The target is a GyrI-like domain-containing protein from Paludibaculum, and the sequence used here may be a single domain of it.

Target sequence: MPEPTLLTLAPQPALVIRATTAPDQIAAVLHRCLPAVWQCAVARGATISGAPFTRYLQFDEQGLMEIEVGMPVLEAVEGQDPVQAVELPGGPCATLVHEGVYERLPATHMALDEWLESKGRQPAGPRWESYVTDPGNTPDPSDWRTLLAQPLVPE

Starting design, a 64-residue minibinder: MSELEKLLEKWRKRFLKKYKEMKEKGEDPDEFFENFLKTVGFLKFLFPDEPDFLDKIEEEVKKR

Predicted starting complex, target first:
Amino acid sequence: MPEPTLLTLAPQPALVIRATTAPDQIAAVLHRCLPAVWQCAVARGATISGAPFTRYLQFDEQGLMEIEVGMPVLEAVEGQDPVQAVELPGGPCATLVHEGVYERLPATHMALDEWLESKGRQPAGPRWESYVTDPGNTPDPSDWRTLLAQPLVPE
Amino acid sequence: MSELEKLLEKWRKRFLKKYKEMKEKGEDPDEFFENFLKTVGFLKFLFPDEPDFLDKIEEEVKKR
């Protein structure tokens, strides 16, 4: 597994659907919501500028998660209910590449948490993961790559 | 043509128009093209009942 990288991101316009889900239902949320996000982007004439993503907004005491699933766009456009226009934050960020099947993502998220603690860096807001390989043209799951992005409080 | 297929065609045509505009401005559209292809691949995963039409879209844009 690669080591995390520290960098500075530009702010990123995006279209998302916000959902509440149990962790074992995230794949179902992606399959339901990303087509709707893509359809909205097409209807608004938006230019999709990168990989689809899941952003983890918060967790409740029952283990349910509030997430945003979406796609980045080159220029901000209005959403169309239930799709919302948002901006992923710019600024200091830690990234980590996850290799392989999605079922191992929790271990990679934990490794990023441990690494940030070891560096004394503080999260500045919700983390997201971007599915940077396309599964439709990447038949071996061992070749799949997912990029984690954690905004940080400036040093 | 289904509603989904109509949207896919609209999306493909807009991609080609934007791609040509970037080239005319002297911009390098390679990242734009690669992002489009990755999105097609993701849509094959999301719309498993549309593989032939999505393969057609992919083939057409590779001719760019």

The site includes a helical stretch of the target carrying His31, Leu34, Pro35, Trp38, Gln39 and Val42, a loop from Gly45 to Pro52, and a segment running from strand residue Tyr131 through a loop to Asn137. The binder meets it mainly with the first two of its three helices. All structures here are computed, so every effect on binding is a prediction rather than a measurement. Each variant is compared with its parent, the best design up to that point.

W11N is flagged for a large predicted loss of affinity. In the parent, Trp11 on the binder's first helix lies against the target's Trp38 and Val42. Asparagine is small and polar, and probably cannot replace the broad ring that covers these hydrophobic side chains. The variant has no reliable modelled position on the target, and the starting design remains the parent.

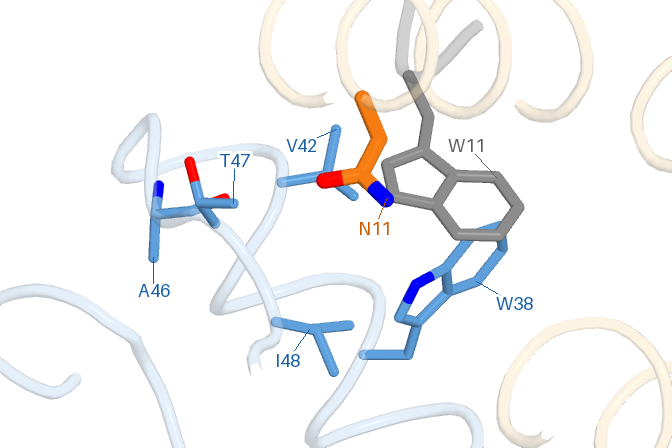
W11N near the target's Trp38, Val42 and Ile48, with the old side chain gray, the new one orange and target residues blue. These views use one predicted model apiece and draw its polar contacts as dashes; the text goes by what most predictions agree on, which may be fewer bonds.

With T39F, the binder is predicted to bind much less readily. Thr39, on its second helix, only grazes the target's Trp38 and Ile48. A light contact need not mean spare room, and a phenyl ring may be too bulky here. No dependable complex emerges to check this against, and the substitution is dropped.

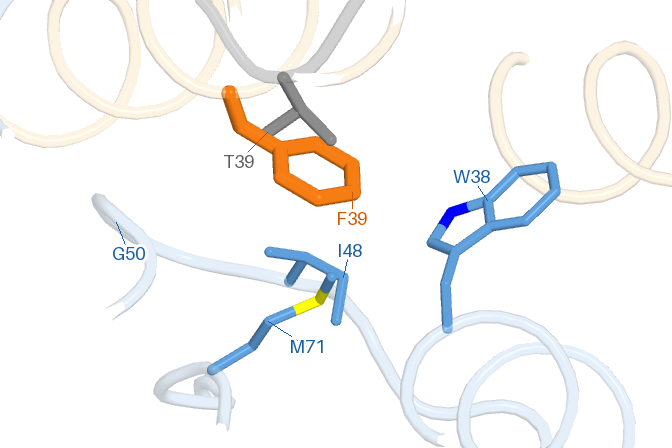
T39F beside the target's Trp38, Ile48, Gly50 and Met71.

R14Y/K44Y/F45W probably makes a far worse binder. In the parent, the binder's Arg14 hydrogen-bonds to the backbone of target Val42 and touches Gly45. Binder Lys44 hydrogen-bonds to target Asn137, and binder Phe45 rests on target His31 and Pro135. Large aromatics could disrupt those bonds or crowd the interface, but the variant's placement is uncertain and no single substitution can be blamed. None is kept.

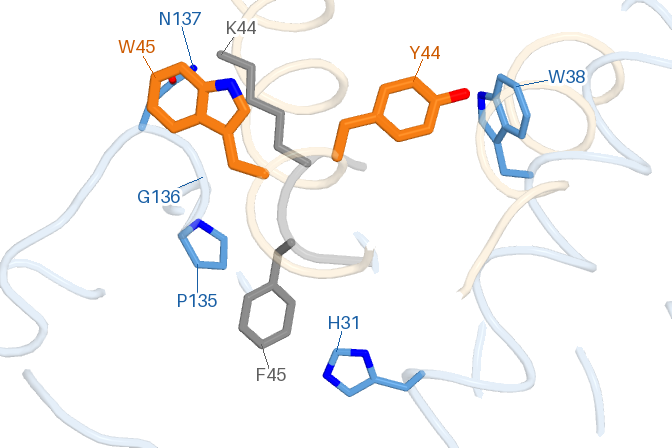
F45W and K44Y laid onto the parent's pose, near the target's His31, Pro135, Gly136 and Asn137.

Given F45V, the variant is expected to surpass the parent by a wide margin. On the binder's second helix, valine keeps phenylalanine's contact with target Pro135 and gives up the one with His31. Elsewhere, binder Leu7 reaches target Val42, and binder Lys38 forms a hydrogen bond to the backbone of target Val132. The smaller side chain may let the whole binder settle more closely. This variant becomes the parent.

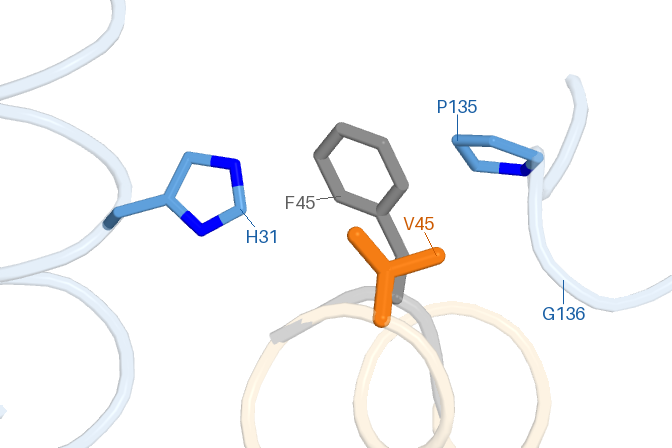
F45V with the target's His31, Pro135 and Gly136.

For F32I/K38Y/E58N, the prediction is a steep drop in affinity. Binder Ile32 touches target Thr47 as phenylalanine did. Binder Tyr38 leans on target Asp134 but loses lysine's bond to the Val132 backbone, while Asn58, on the third helix, loses glutamate's bond to target Asn137. A salt bridge appears between binder Lys18 and target Glu75, apparently without compensating. The lost hydrogen bonds are plausible causes, though this variant cannot separate them, and the parent stands.

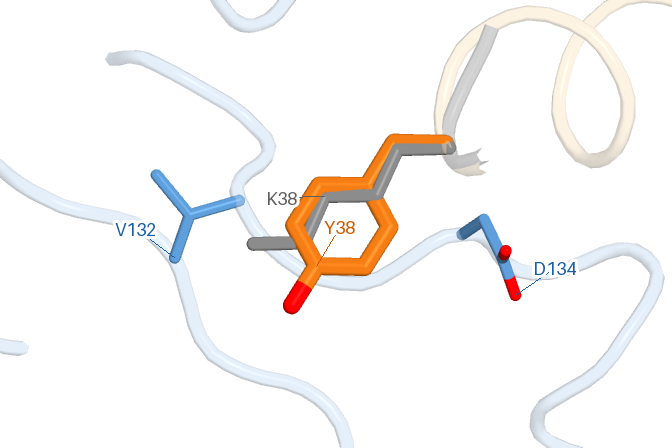
K38Y next to the target's Val132 and Asp134.

Carrying W11H, the binder is expected to engage the target far less readily. Histidine retains an aromatic ring, but it is smaller and more polar than tryptophan and presumably covers the target's Trp38 and Val42 less well. The modelling cannot place this variant with confidence, so Trp11 stays.

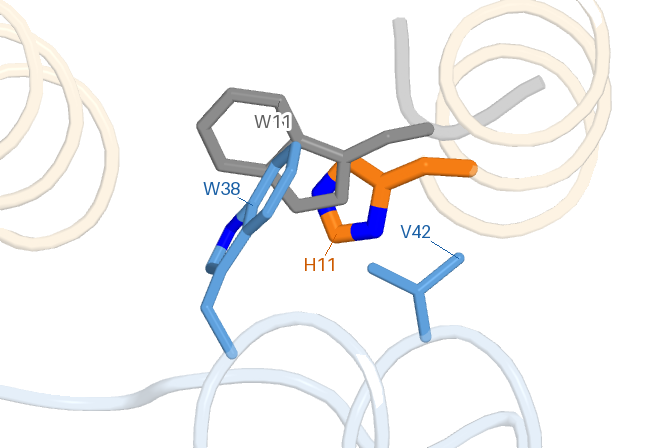
W11H facing the target's Trp38 and Val42.

F42W probably yields a better binder. In the current parent, Phe42 on the second helix sits against the target's Pro52, Tyr131, Thr133, Asp134 and Pro135. Tryptophan keeps these contacts, apart from Thr133, and adds a hydrogen bond to the Tyr131 backbone. Its indole offers both a wide surface for the proline rings and an NH donor that phenylalanine lacks, which may explain the gain. The new parent carries F45V/F42W.

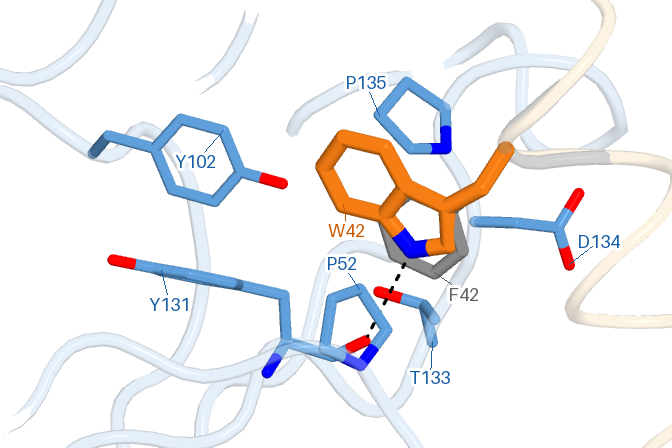
F42W among the target's Pro52, Tyr102, Tyr131, Thr133, Asp134 and Pro135.

Given L4H/L46K/F47I, the variant is expected to fall far short of the parent in binding. All the replaced residues meet the target's helix: binder Leu4 touches Trp38, binder Leu46 touches His31, Leu34 and Pro35, and binder Phe47 touches Pro35 and Trp38. Polar or charged groups on this largely hydrophobic surface are likely to be costly. With no trustworthy complex and several changes at once, the individual effects are unknown, and the set is discarded.

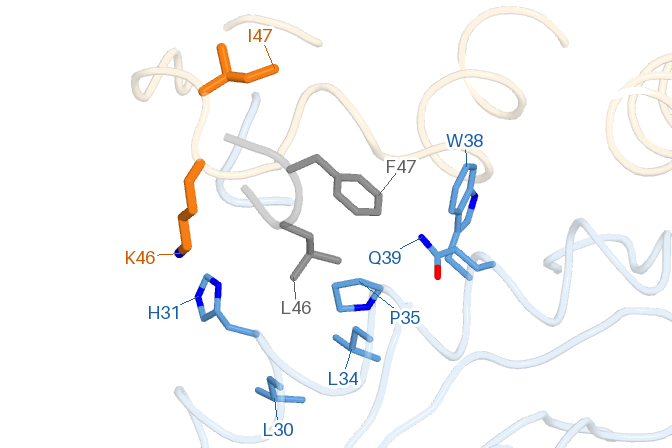
F47I and L46K laid onto the parent's pose, beside the target's His31, Leu34, Pro35 and Trp38.

L43Q comes with a large predicted affinity loss. Leu43, on the binder's second helix, lies against the target's Trp38. Glutamine is of broadly similar size, so the likely problem is its amide, which needs hydrogen-bond partners when buried. The variant finds no convincing position on the target, and leucine is retained.

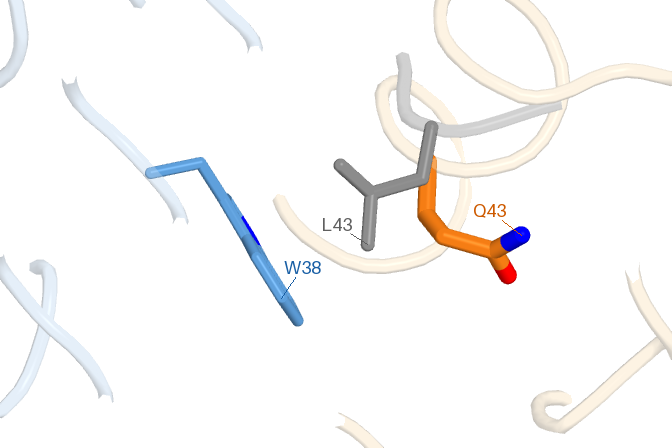
L43Q beside the target's Trp38.

W11H, now on the F45V/F42W parent, is predicted to make binding much less favorable. This time a complex is modelled, with binder His11 touching the target's Trp38 and Val42 and even hydrogen-bonding to Trp38. Binder Lys10 and Phe32 pick up target Val42 and Leu74, respectively, while binder Leu7 loses target Gln39. The contacts alone do not explain so large a loss, though tryptophan's greater hydrophobic area may matter more than the added bond. The parent is unchanged.

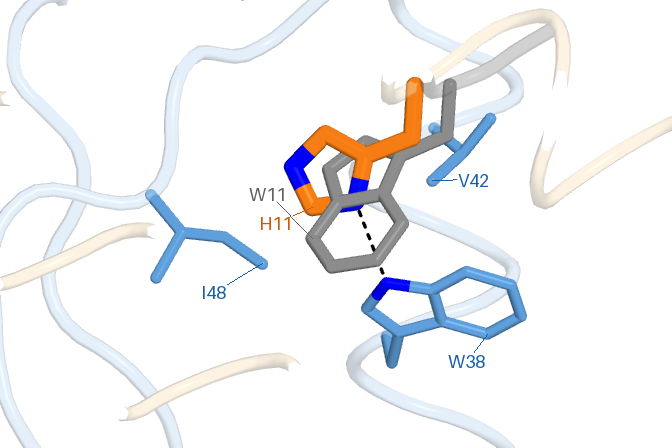
W11H with the target's Trp38, Val42 and Ile48.

K38N is probably neutral for binding. In this parent, Lys38 on the binder's second helix only brushes the target's Val132 and Asp134. Asparagine makes a hydrogen bond to the Val132 backbone, but such a bond replaces one to water and may bring little net benefit. The substitution is not carried forward.

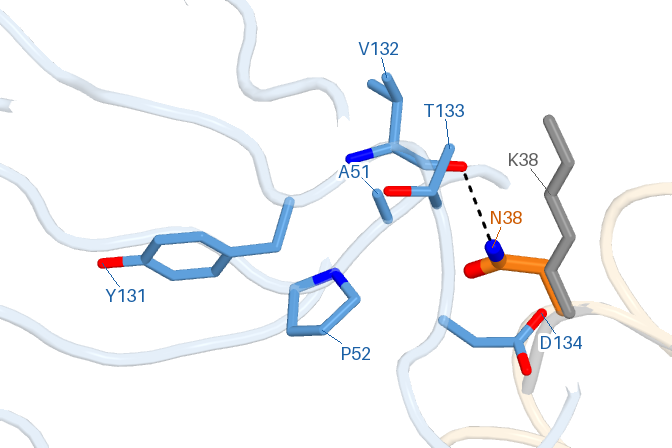
K38N near the target's Ala51, Pro52 and Tyr131 through Asp134.

Given F47M, the variant is expected to roughly equal the parent in binding. In the loop after the binder's second helix, methionine meets the target's Pro35 and Trp38 just as phenylalanine does. A flexible hydrophobic chain seems to serve as well as a ring here. With no clear gain, Phe47 stays.

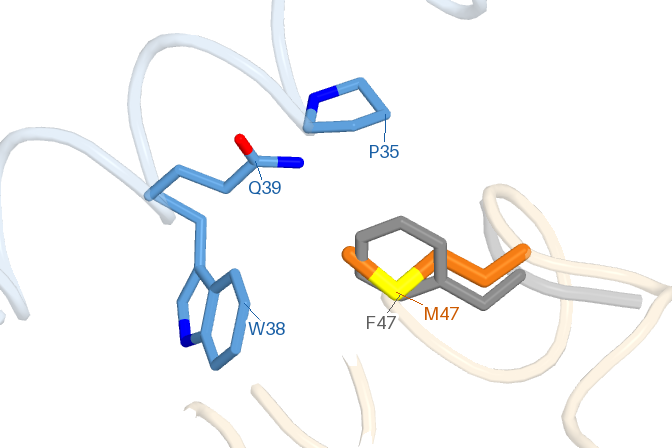
F47M against the target's Pro35, Trp38 and Gln39.

K10L/K38N/D49E is predicted to leave affinity about where it is. Binder Leu10 just reaches target Val42, where lysine had no lasting contact, and binder Asn38 again bonds to the backbone of target Val132. Neither aspartate nor glutamate at binder loop position 49 engages the target steadily. The result agrees with K38N alone, and the parent is kept.

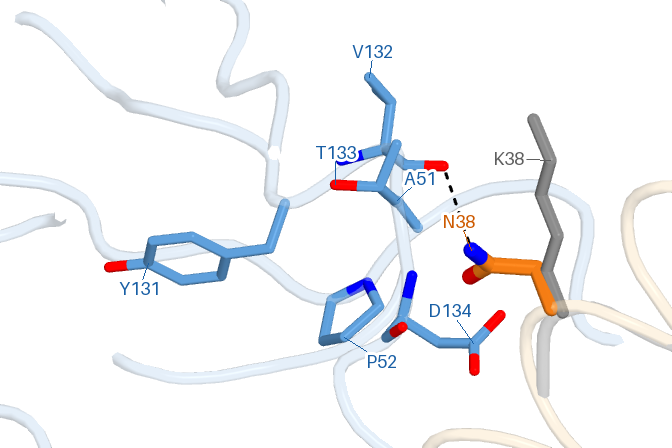
K38N in the triple variant, near the target's Ala51 and Tyr131 through Asp134.

With E58A, the binder is expected to bind far less readily. Glu58 reaches from the third helix to hydrogen-bond with the target's Asn137, and alanine makes no steady contact. Binder Lys10 also gains target Val42, while binder Leu7 loses target Gln39. This single substitution suggests that the carboxylate's bond matters, and that E58N may have contributed to the earlier triple variant's loss. Glutamate is retained.

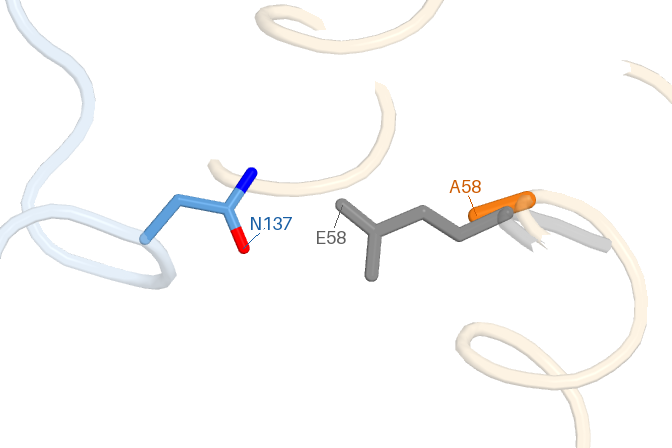
E58A opposite the target's Asn137.

L43R probably makes a much worse binder. Arginine can stack on tryptophan, but here it replaces a compact hydrophobic contact with the target's Trp38 by a long, charged side chain, and the modelling finds no reliable arrangement. Together with L43Q, this suggests that the position needs to be nonpolar. Leu43 stays.

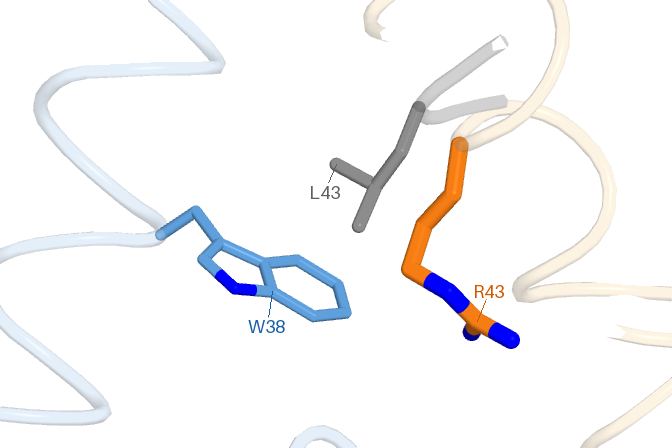
L43R next to the target's Trp38.

Given R14Q/N35T/K38H, the variant is expected to surpass the parent in binding. Binder Gln14 keeps arginine's hydrogen bond to the backbone of target Val42 but no longer touches Gly45. Binder Thr35 gives up asparagine's bond to the target's Ser49 backbone and rests along Ile48, Ser49 and Gly50. Where lysine made only glancing contact, binder His38 fits against the target's Ala51, Val132, Thr133 and Asp134 and hydrogen-bonds to the backbones of Tyr131 and Val132. Binder Lys10 also meets target Val42. A closer fit to both target loops is a reasonable explanation, but the credit belongs to the set, which is kept.

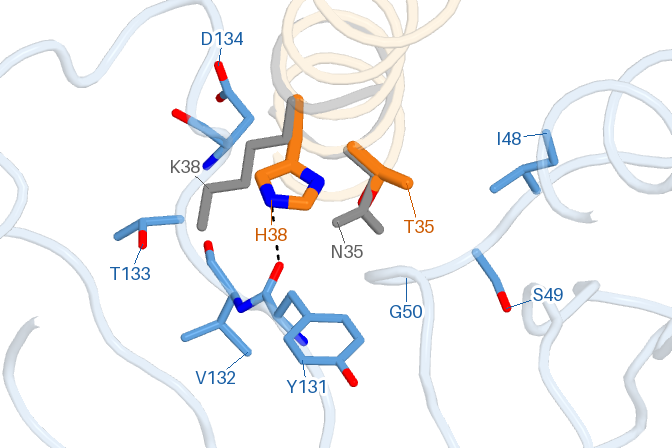
K38H and N35T with the target's Ile48 through Gly50 and Tyr131 through Asp134.

The best design overall thus carries R14Q/N35T/K38H/F42W/F45V. It is predicted to bind far better than the starting design, and its interface is modelled with confidence.

Final sequence: MSELEKLLEKWRKQFLKKYKEMKEKGEDPDEFFETFLHTVGWLKVLFPDEPDFLDKIEEEVKKR

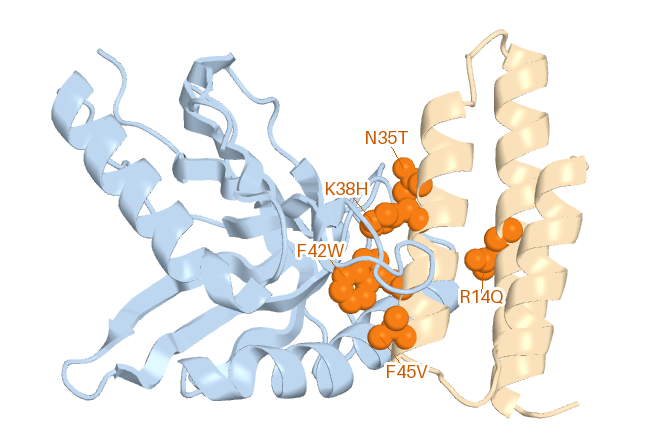
The final complex, with the target pale blue, the binder pale orange and side chains that differ from the start shown as orange spheres.

The predictions favor a binder that covers the target's helix, especially Trp38, with hydrophobic side chains. Binder Trp11 and Leu43 have the clearest support, with Leu4, Leu7, Leu8 and Leu46 completing the patch. Position 47 accepts either phenylalanine or methionine.

Around the target's Tyr131 to Pro135, size needs to be matched position by position: a large tryptophan at binder position 42 and a small valine at 45. The indole's bond to the Tyr131 backbone is not seen in the final model, so its surface contact may be the more lasting feature. At target Asn137, the predictions favor keeping binder Glu58, with Lys44 bonding to the same residue. Binder Gln14, Thr35 and His38 are favored as a group, supplying backbone hydrogen bonds and close contact with the loops.

The changes to avoid, on these predictions, are smaller polar residues at binder position 11, polar or charged residues at 43, a bulky ring at 39 and removal of the carboxylate at 58. An added hydrogen bond does not by itself ensure a predicted gain, least of all when it comes at the expense of hydrophobic cover over the target's Trp38.